A tyrosine on a strand of the target, offering both an aromatic face and a hydroxyl group, was the most distinctive residue of the site. The target was a bacterial putative collagen-binding domain-containing protein, and the binder was a helical minibinder of 69 residues. All structures and changes in binding described here were computed, and none was measured.

Target sequence: MRNNLGYTVSYANKMDLAKMTPKGGLSSTGYCLAQTPSVGAEYLVYAPNGGSFTVNLSATTRVLNVEWFDPSSGSTTSGGSVSGGSTQTFTPPFSGDAVLYLVDAAGHN

Starting binder: MKRVKDLSEDEKQLPILALAVYGGGYVDDIEEMAKILRRVLRGNGKEEVADSSSDKQLVKEARKLLKNQ

The two are predicted to dock like this:
């Protein structure tokens, strides 16, 4: 066990992973877990080849916080926010594979 | 039967995404990786997969899926 990776453990603990289900059809990458309650929607997308991809965010109209995770370095980067209601394009701010986390923080207080 | 390799292609998203969010971690976090893997699997009704393997076996099998991408 290592507690000096508390950043990575803390990152995963923010997500309600037990409630997210496979919804790969929402992402052009084919890799997406999501839950879409009226408040507190979460999307987790994996882009194994990096580069730009799309996510269908039509299940929510709320503002979602955008966070990038670079699996090769363990770094996270804020991507600001995006409004739901449509399919949106996302471009990782780094090369290599990428993880996108979208969350309506209002339901996760 | 009860292993990660027995998941459907759609269900394989579960271990792949669980490891991807932990990919910045190192090998000596096998216990935490297994915890995250089991959380995702149990939440999706895959208790047989989550509960039939040791921490090391579960992580090893999930890593094979991620590596094959």
């Amino acid at each position: 066990m290592r507690n000096n990776l508390g950043y990575t453990v803390s990152y995963a603990n923010k997500m309600d992973l037990a409630k997210m289900t496979p919804k790969g059809g929402l992402s052009s990458t084919g890799y997406c877990l999501a839950q879409t309650p009226s408040v507190g929607a979460e999307y987790l997308v994996y882009a194994p080849n990096g580069g730009s991809f799309t996510v269908n965010l039509s299940a929510t109209t709320r503002v979602l916080n955008v966070e990038w995770f670079d699996p090769s370095s363990g770094s996270t980067t804020s991507g600001g926010s995006v409004s739901g209601g449509s399919t949106q394009t996302f471009t990782p701010p780094f090369s290599g594979d990428a993880v996108l986390y979208l969350v309506d923080a209002a339901g996760h207080n | 039967m009860k292993r990660v390799k027995d998941l459907s292609e759609d269900e394989k998203q579960l271990p792949i995404l669980a490891l991807a969010v932990y990919g910045g971690g190192y090998v000596d976090d096998i216990e935490e990786m297994a915890k995250i893997l089991r959380r995702v699997l149990r939440g999706n009704g895959k208790e047989e997969v989550a509960d039939s393997s040791s921490d090391k076996q579960l992580v090893k099998e999930a890593r094979k899926l991620l590596k094959n991408q």

That tyrosine, Tyr46, lay with the target's Tyr31, Leu33 and Leu44 beneath the binder's first helix, while the second helix reached the target's Ala12 and Leu17. Each variant was made by editing the incumbent, the best binder up to that point.

## Variant 1: Glu32Ile

Carrying Glu32Ile, the binder was predicted to attach far less firmly. Glu32, in its second helix, had rested against the target's Val9. Although isoleucine might seem a natural partner for valine, the variant could not be placed reliably. Losing the charge or adding a branch next to the helical backbone may have been responsible.

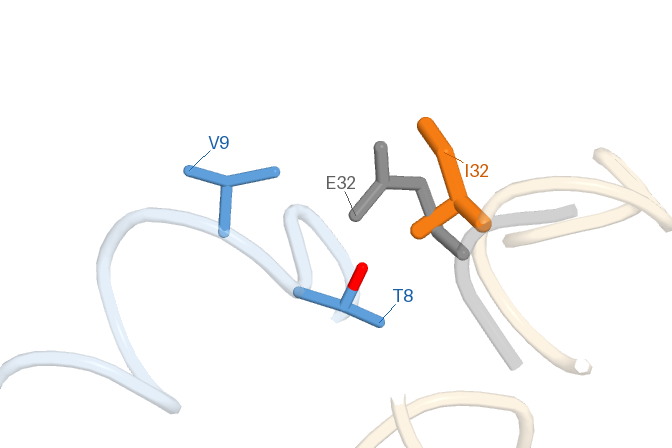
Glu32Ile beside the target's Thr8 and Val9, with the old side chain in gray, the new one in orange and target residues in blue. Throughout, dashed lines are the polar contacts of just the one model drawn; a bond that most other predictions lack is treated as absent in the text.

## Variant 2: Asp28Glu

The Asp28Glu variant looked like a step backward in predicted binding. Either acid in this binder loop only grazed the target's Met1. Elsewhere, binder Arg39 lost its hydrogen bond to the backbone of target Met15, but the local contacts did not explain the decline.

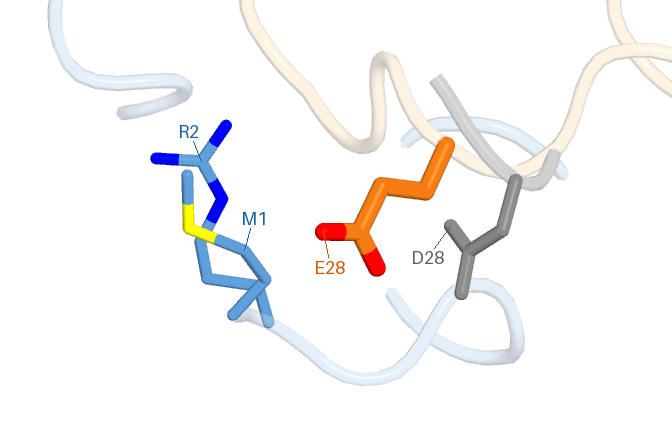
Asp28Glu near the target's Met1 and Arg2.

## Variant 3: Ala20Trp

Between the incumbent and Ala20Trp, the predicted better binder was the incumbent, by a wide margin. Ala20, in the first helix, had sat against the target's Tyr46. Tryptophan left the binding position uncertain, probably because its ring could not fit where a methyl group had.

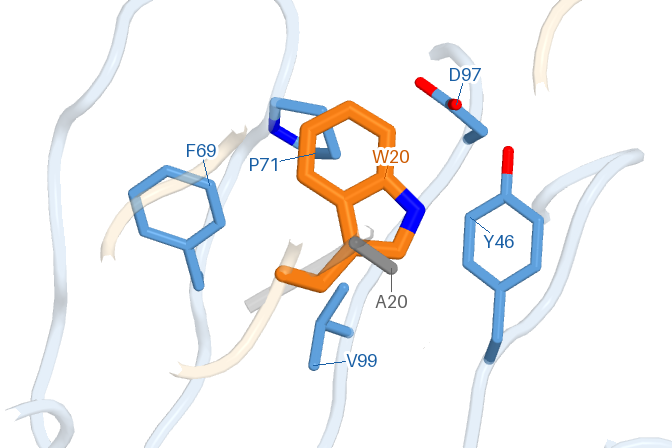
Ala20Trp among the target's Tyr46, Phe69, Pro71, Asp97 and Val99.

## Variant 4: Leu17Tyr

With Leu17Tyr, the binder was expected to bind much worse than the incumbent. Its first-helix Leu17 had nestled among the target's Tyr31, Leu33, Leu44, Val45 and Tyr46. No dependable complex emerged with tyrosine, suggesting that this hydrophobic pocket could not accept a longer, rigid side chain with a polar tip.

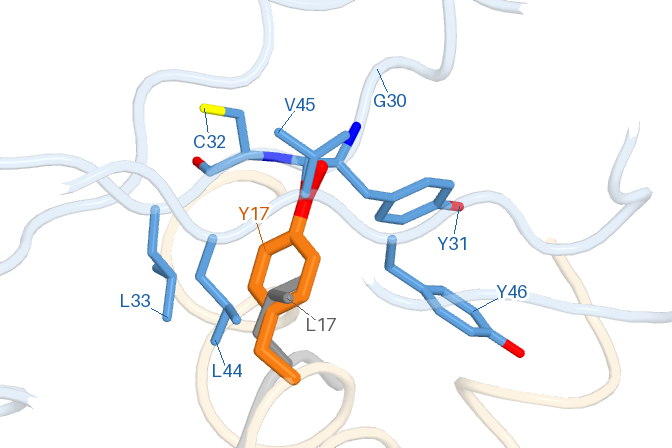
Leu17Tyr with the target's Tyr31, Leu33, Leu44, Val45 and Tyr46.

## Variant 5: Glu32Val

Bearing Glu32Val, the binder was modelled as holding the target far less firmly. Glutamate had contacted the target's Val9, whereas valine, like isoleucine, gave no trustworthy placement. Branched hydrophobic residues of either size appeared unsuited to this position.

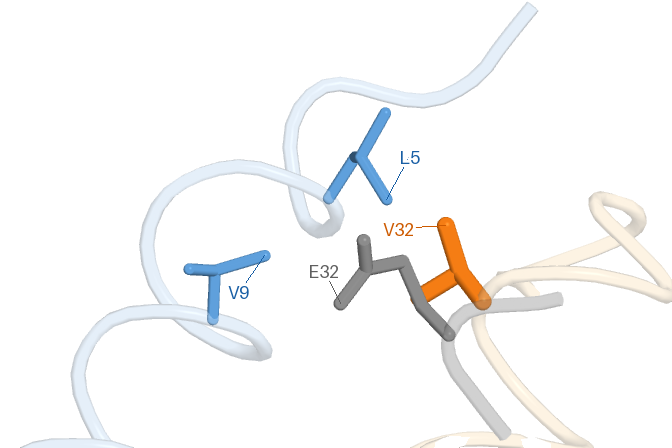
Glu32Val beside the target's Leu5 and Val9.

## Variant 6: Gly43Arg and Leu66Phe

Together, Gly43Arg and Leu66Phe looked like a large setback in predicted binding. Gly43, in the second helix, had skimmed the target's Ala18, and Leu66, in the fourth, had leaned on its Tyr46. Neither replacement kept a consistent contact. The binder shifted, and its Arg39, Val40 and Asn44 lost contacts with target Met15, Leu17 and Thr21, respectively. Added bulk may have displaced it, though neither edit could be blamed individually.

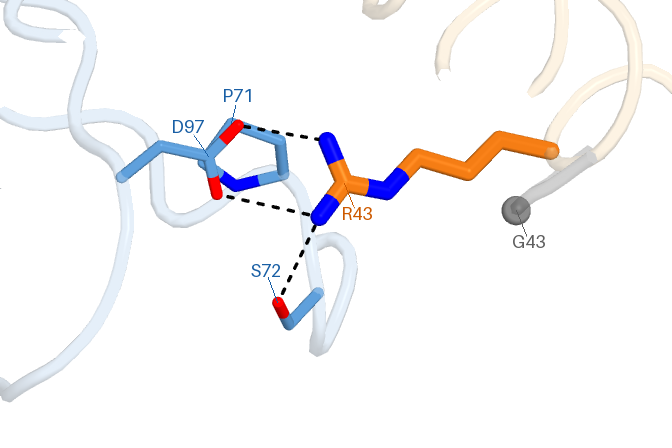
Gly43Arg with the target's Pro71, Ser72 and Asp97, the old binder laid onto the new pose.

## Variant 7: Arg39Lys

Of the incumbent and the Arg39Lys variant, the better binder was predicted to be the variant. Arg39, in the second helix, had hydrogen-bonded to the backbone of the target's Ala12 and Met15 and lain against its Leu17. Lysine only brushed target Leu17 and Ala18, so the contacts did not account for the gain. Arg39Lys was carried forward.

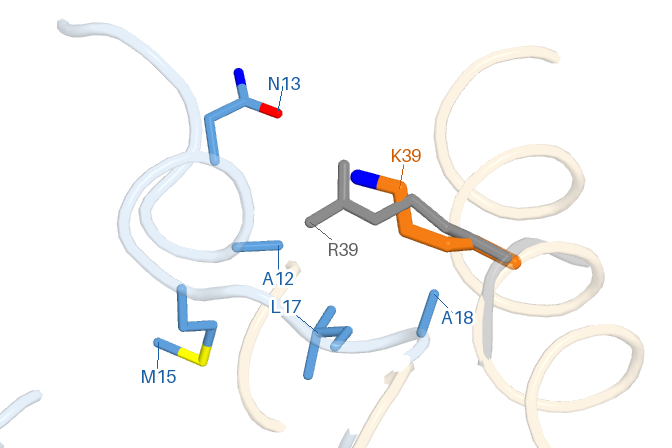
Arg39Lys near the target's Ala12, Asn13, Met15, Leu17 and Ala18.

## Variant 8: Ala20Ile

Carrying Ala20Ile, the binder was computed to bind far worse than the incumbent. Isoleucine kept alanine's contact with target Tyr46 and added Pro71, while binder Tyr22 gained contacts with target Ala12 and Leu17. However, binder Ile16 and Leu66 came away from Tyr46, and Gln13 lost its hydrogen bond to the backbone of target Gly24. As with tryptophan, extra volume probably kept the helix from seating closely.

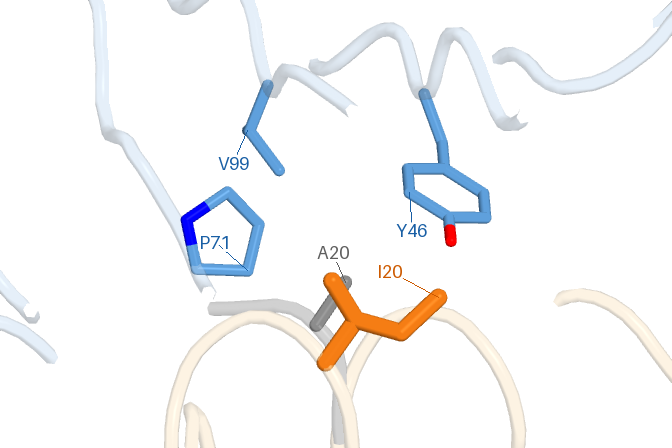
Ala20Ile with the target's Tyr46, Pro71 and Val99.

## Variant 9: Glu32Asp and Leu66Lys

With Glu32Asp and Leu66Lys, the binder was predicted to attach more firmly. Glu32 had no persistent target contact in the incumbent, whereas the shorter aspartate formed a salt bridge with the target's Arg2 and met its Val9. Lys66 lay against target Tyr46, as leucine had, and added a hydrogen bond to it, a pairing suited to lysine's hydrocarbon stem and polar tip.

Binder Lys39 also settled against target Leu17, although Val21 lost contact with target Met15 and Gln69 stopped resting on target Tyr31 and Pro48. The new polar interactions plausibly outweighed these losses, but the credit could not be divided. Both edits were retained.

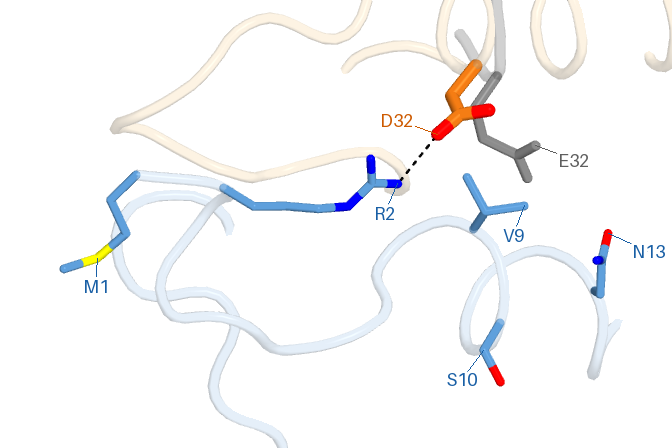
Glu32Asp near the target's Met1, Arg2, Val9, Ser10 and Asn13.

## Variant 10: Gly24Leu and Val27Asp

The combination of Gly24Leu and Val27Asp looked like a major step backward in modelled binding. Gly24, in a binder loop, had made a backbone-to-backbone hydrogen bond with the target's Pro71, whereas leucine only grazed that region. Val27 had touched the target's Met1, but aspartate found no lasting partner. The loop may have needed glycine's flexibility, valine's hydrophobic contact, or both.

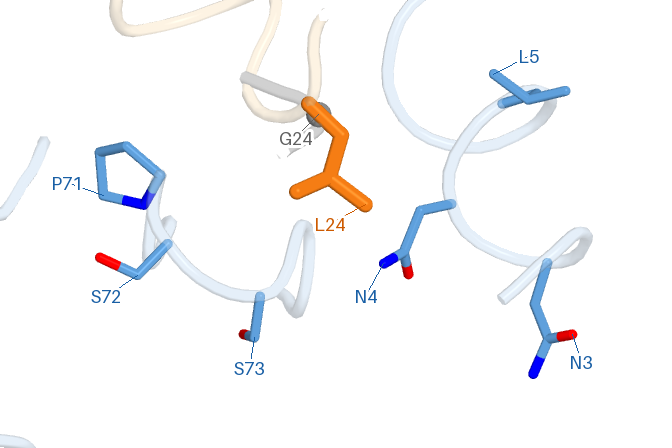
Gly24Leu near the target's Asn4, Leu5, Pro71 and Ser72.

## Variant 11: Asp10Tyr

Between the incumbent and Asp10Tyr, the predictions strongly favored the incumbent. Asp10, in the first helix, had made only glancing contact with the target's Pro22, yet tyrosine left the complex poorly defined. So faint a contact did not explain so large an effect.

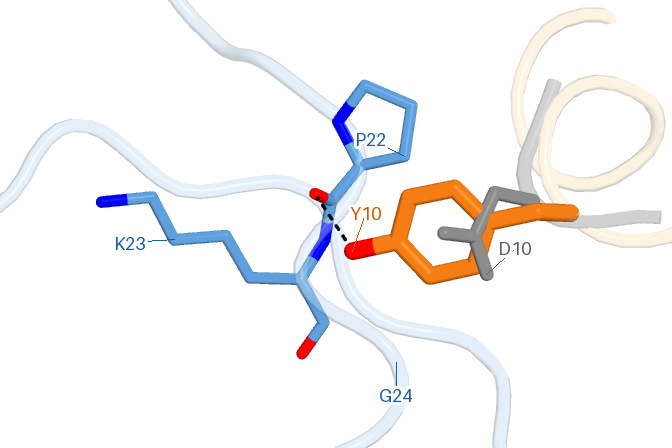
Asp10Tyr beside the target's Pro22, Lys23 and Gly24.

## Variant 12: Lys39His

With Lys39His, the binder was expected to bind much worse than the incumbent. Lys39 by then lay along the target's Leu17 and Ala18, which histidine scarcely reached. Binder Val27 gained a contact with target Leu5, but Gln13 lost its hydrogen bond to target Gly24. Lysine's slender, flexible chain may have fitted this surface better than either histidine's ring or arginine's broad tip.

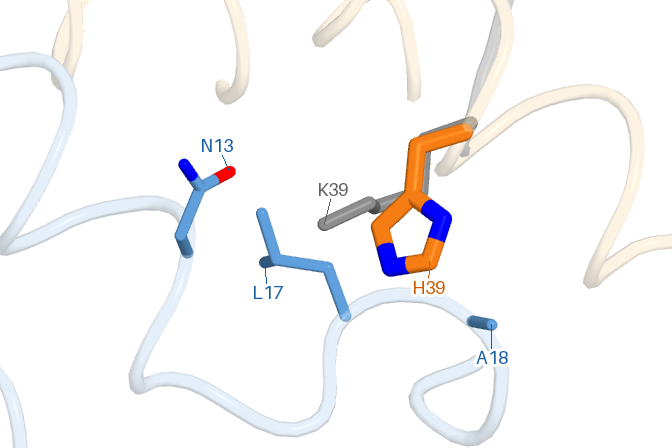
Lys39His with the target's Asn13, Leu17 and Ala18.

## Variant 13: Leu17Ala

Carrying Leu17Ala, the binder was predicted to attach far less firmly. Leucine had filled the space between the target's Tyr31, Leu33, Leu44 and Tyr46, and without it no convincing arrangement was found. Alanine probably left the pocket empty. Together with the tyrosine result, this suggested a narrow tolerance for size.

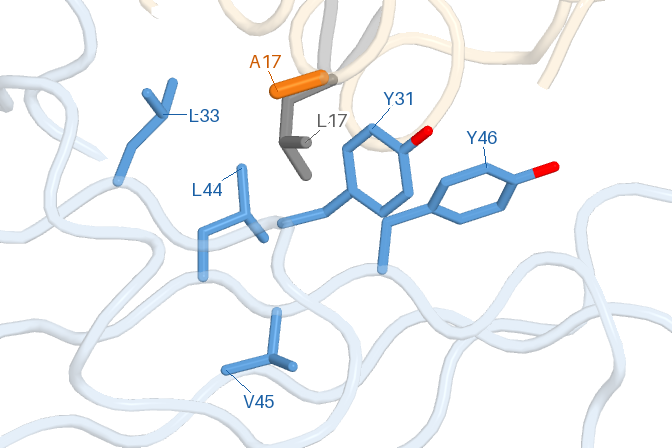
Leu17Ala among the target's Tyr31, Leu33, Leu44 and Tyr46, the variant laid onto the earlier design's pose.

## Variant 14: Val40Ile

The Val40Ile variant looked like a substantial loss in computed binding. Val40, in the second helix, had touched the target's Leu17. Isoleucine kept that contact and reached target Leu33, but neighboring binder Lys39 parted from target Leu17 and Ala18. Even one extra carbon may have been enough to nudge the helix away.

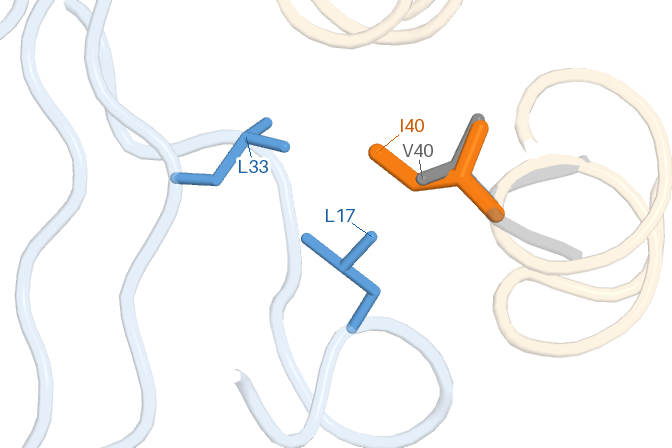
Val40Ile with the target's Leu17 and Leu33.

## Variant 15: Val40Tyr and Lys66Trp

Of the incumbent and the variant with Val40Tyr and Lys66Trp, the incumbent was predicted to be much the better binder. Tyr40 extended beyond the target's Leu17 to Leu33 and Leu44, and Trp66 preserved lysine's packing and hydrogen bonding with target Tyr46. Binder Tyr26 gained contacts with target Pro71, Ser72 and Asp97, while Lys39 left target Ala18. The broader interface did not explain the decline. Crowding at position 40 would fit the isoleucine result, but the edits were not separated.

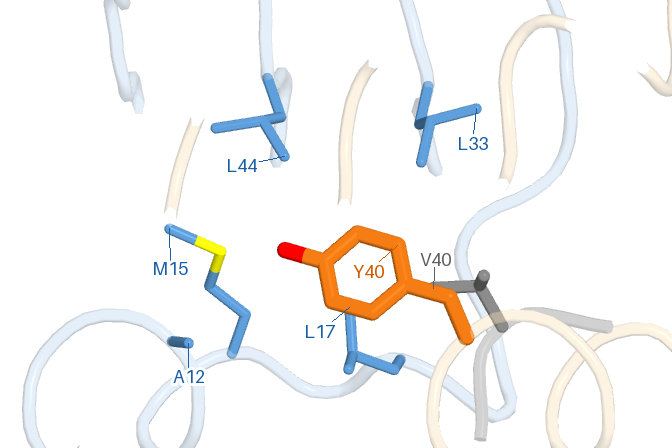
Val40Tyr among the target's Ala12, Met15, Leu17, Leu33 and Leu44.

## Variant 16: Leu14His

Bearing Leu14His, the binder was modelled as binding far worse than the incumbent. Leu14, in the first helix, had covered the target's Pro22 and Leu33. With histidine the binder could not be positioned reliably, probably because a polar ring was a poor match for these nonpolar side chains.

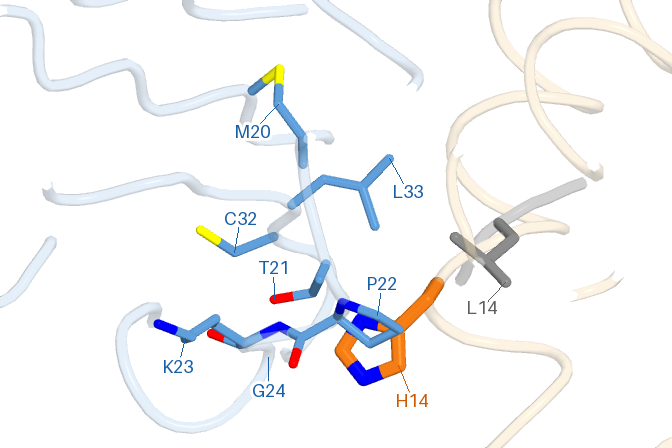
Leu14His near the target's Met20, Pro22, Cys32 and Leu33, the variant laid onto the earlier design's pose.

## The resulting design

The best design overall was variant 9, which combined Glu32Asp, Arg39Lys and Leu66Lys. It was predicted to bind far better than the starting binder, and its interface was modelled with confidence.

Final binder: MKRVKDLSEDEKQLPILALAVYGGGYVDDIEDMAKILRKVLRGNGKEEVADSSSDKQLVKEARKLKKNQ

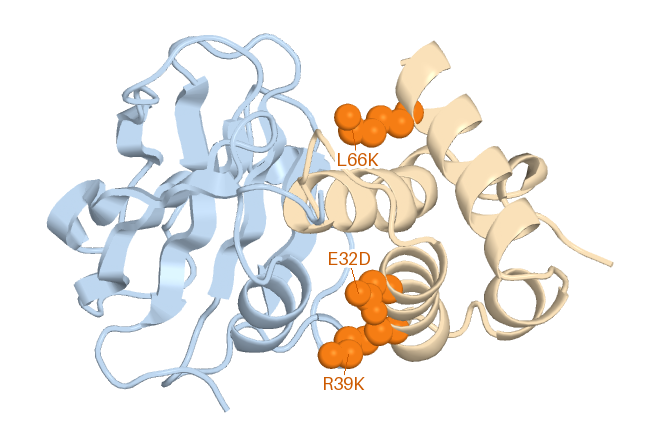
The final complex, with the target in pale blue, the binder in pale orange and the side chains that differ from the start as orange spheres.

The predictions favored a closely fitted hydrophobic core. On the binder, this meant leucine at 17 for the target's Tyr31, Leu33, Leu44 and Tyr46, leucine at 14 for its Pro22 and Leu33, a small alanine at 20 against its Tyr46, and valine at 40 against its Leu17. Binder Gln13 and Asn44 supplied hydrogen bonds to the target backbone, though neither was edited.

Around that core, the predictions favored lysine at 39 along the target's Leu17 and Ala18 and, tested only as a pair, aspartate at 32 facing its Arg2 with lysine at 66 on its Tyr46. They also favored keeping the binder's Asp10, Gly24, Val27 and Asp28. They argued against larger side chains at 20 and 40, either enlarging or shrinking 17, histidine at 14 or 39, and branched hydrophobic residues at 32. Close fit appeared to matter more for this target than additional contacts.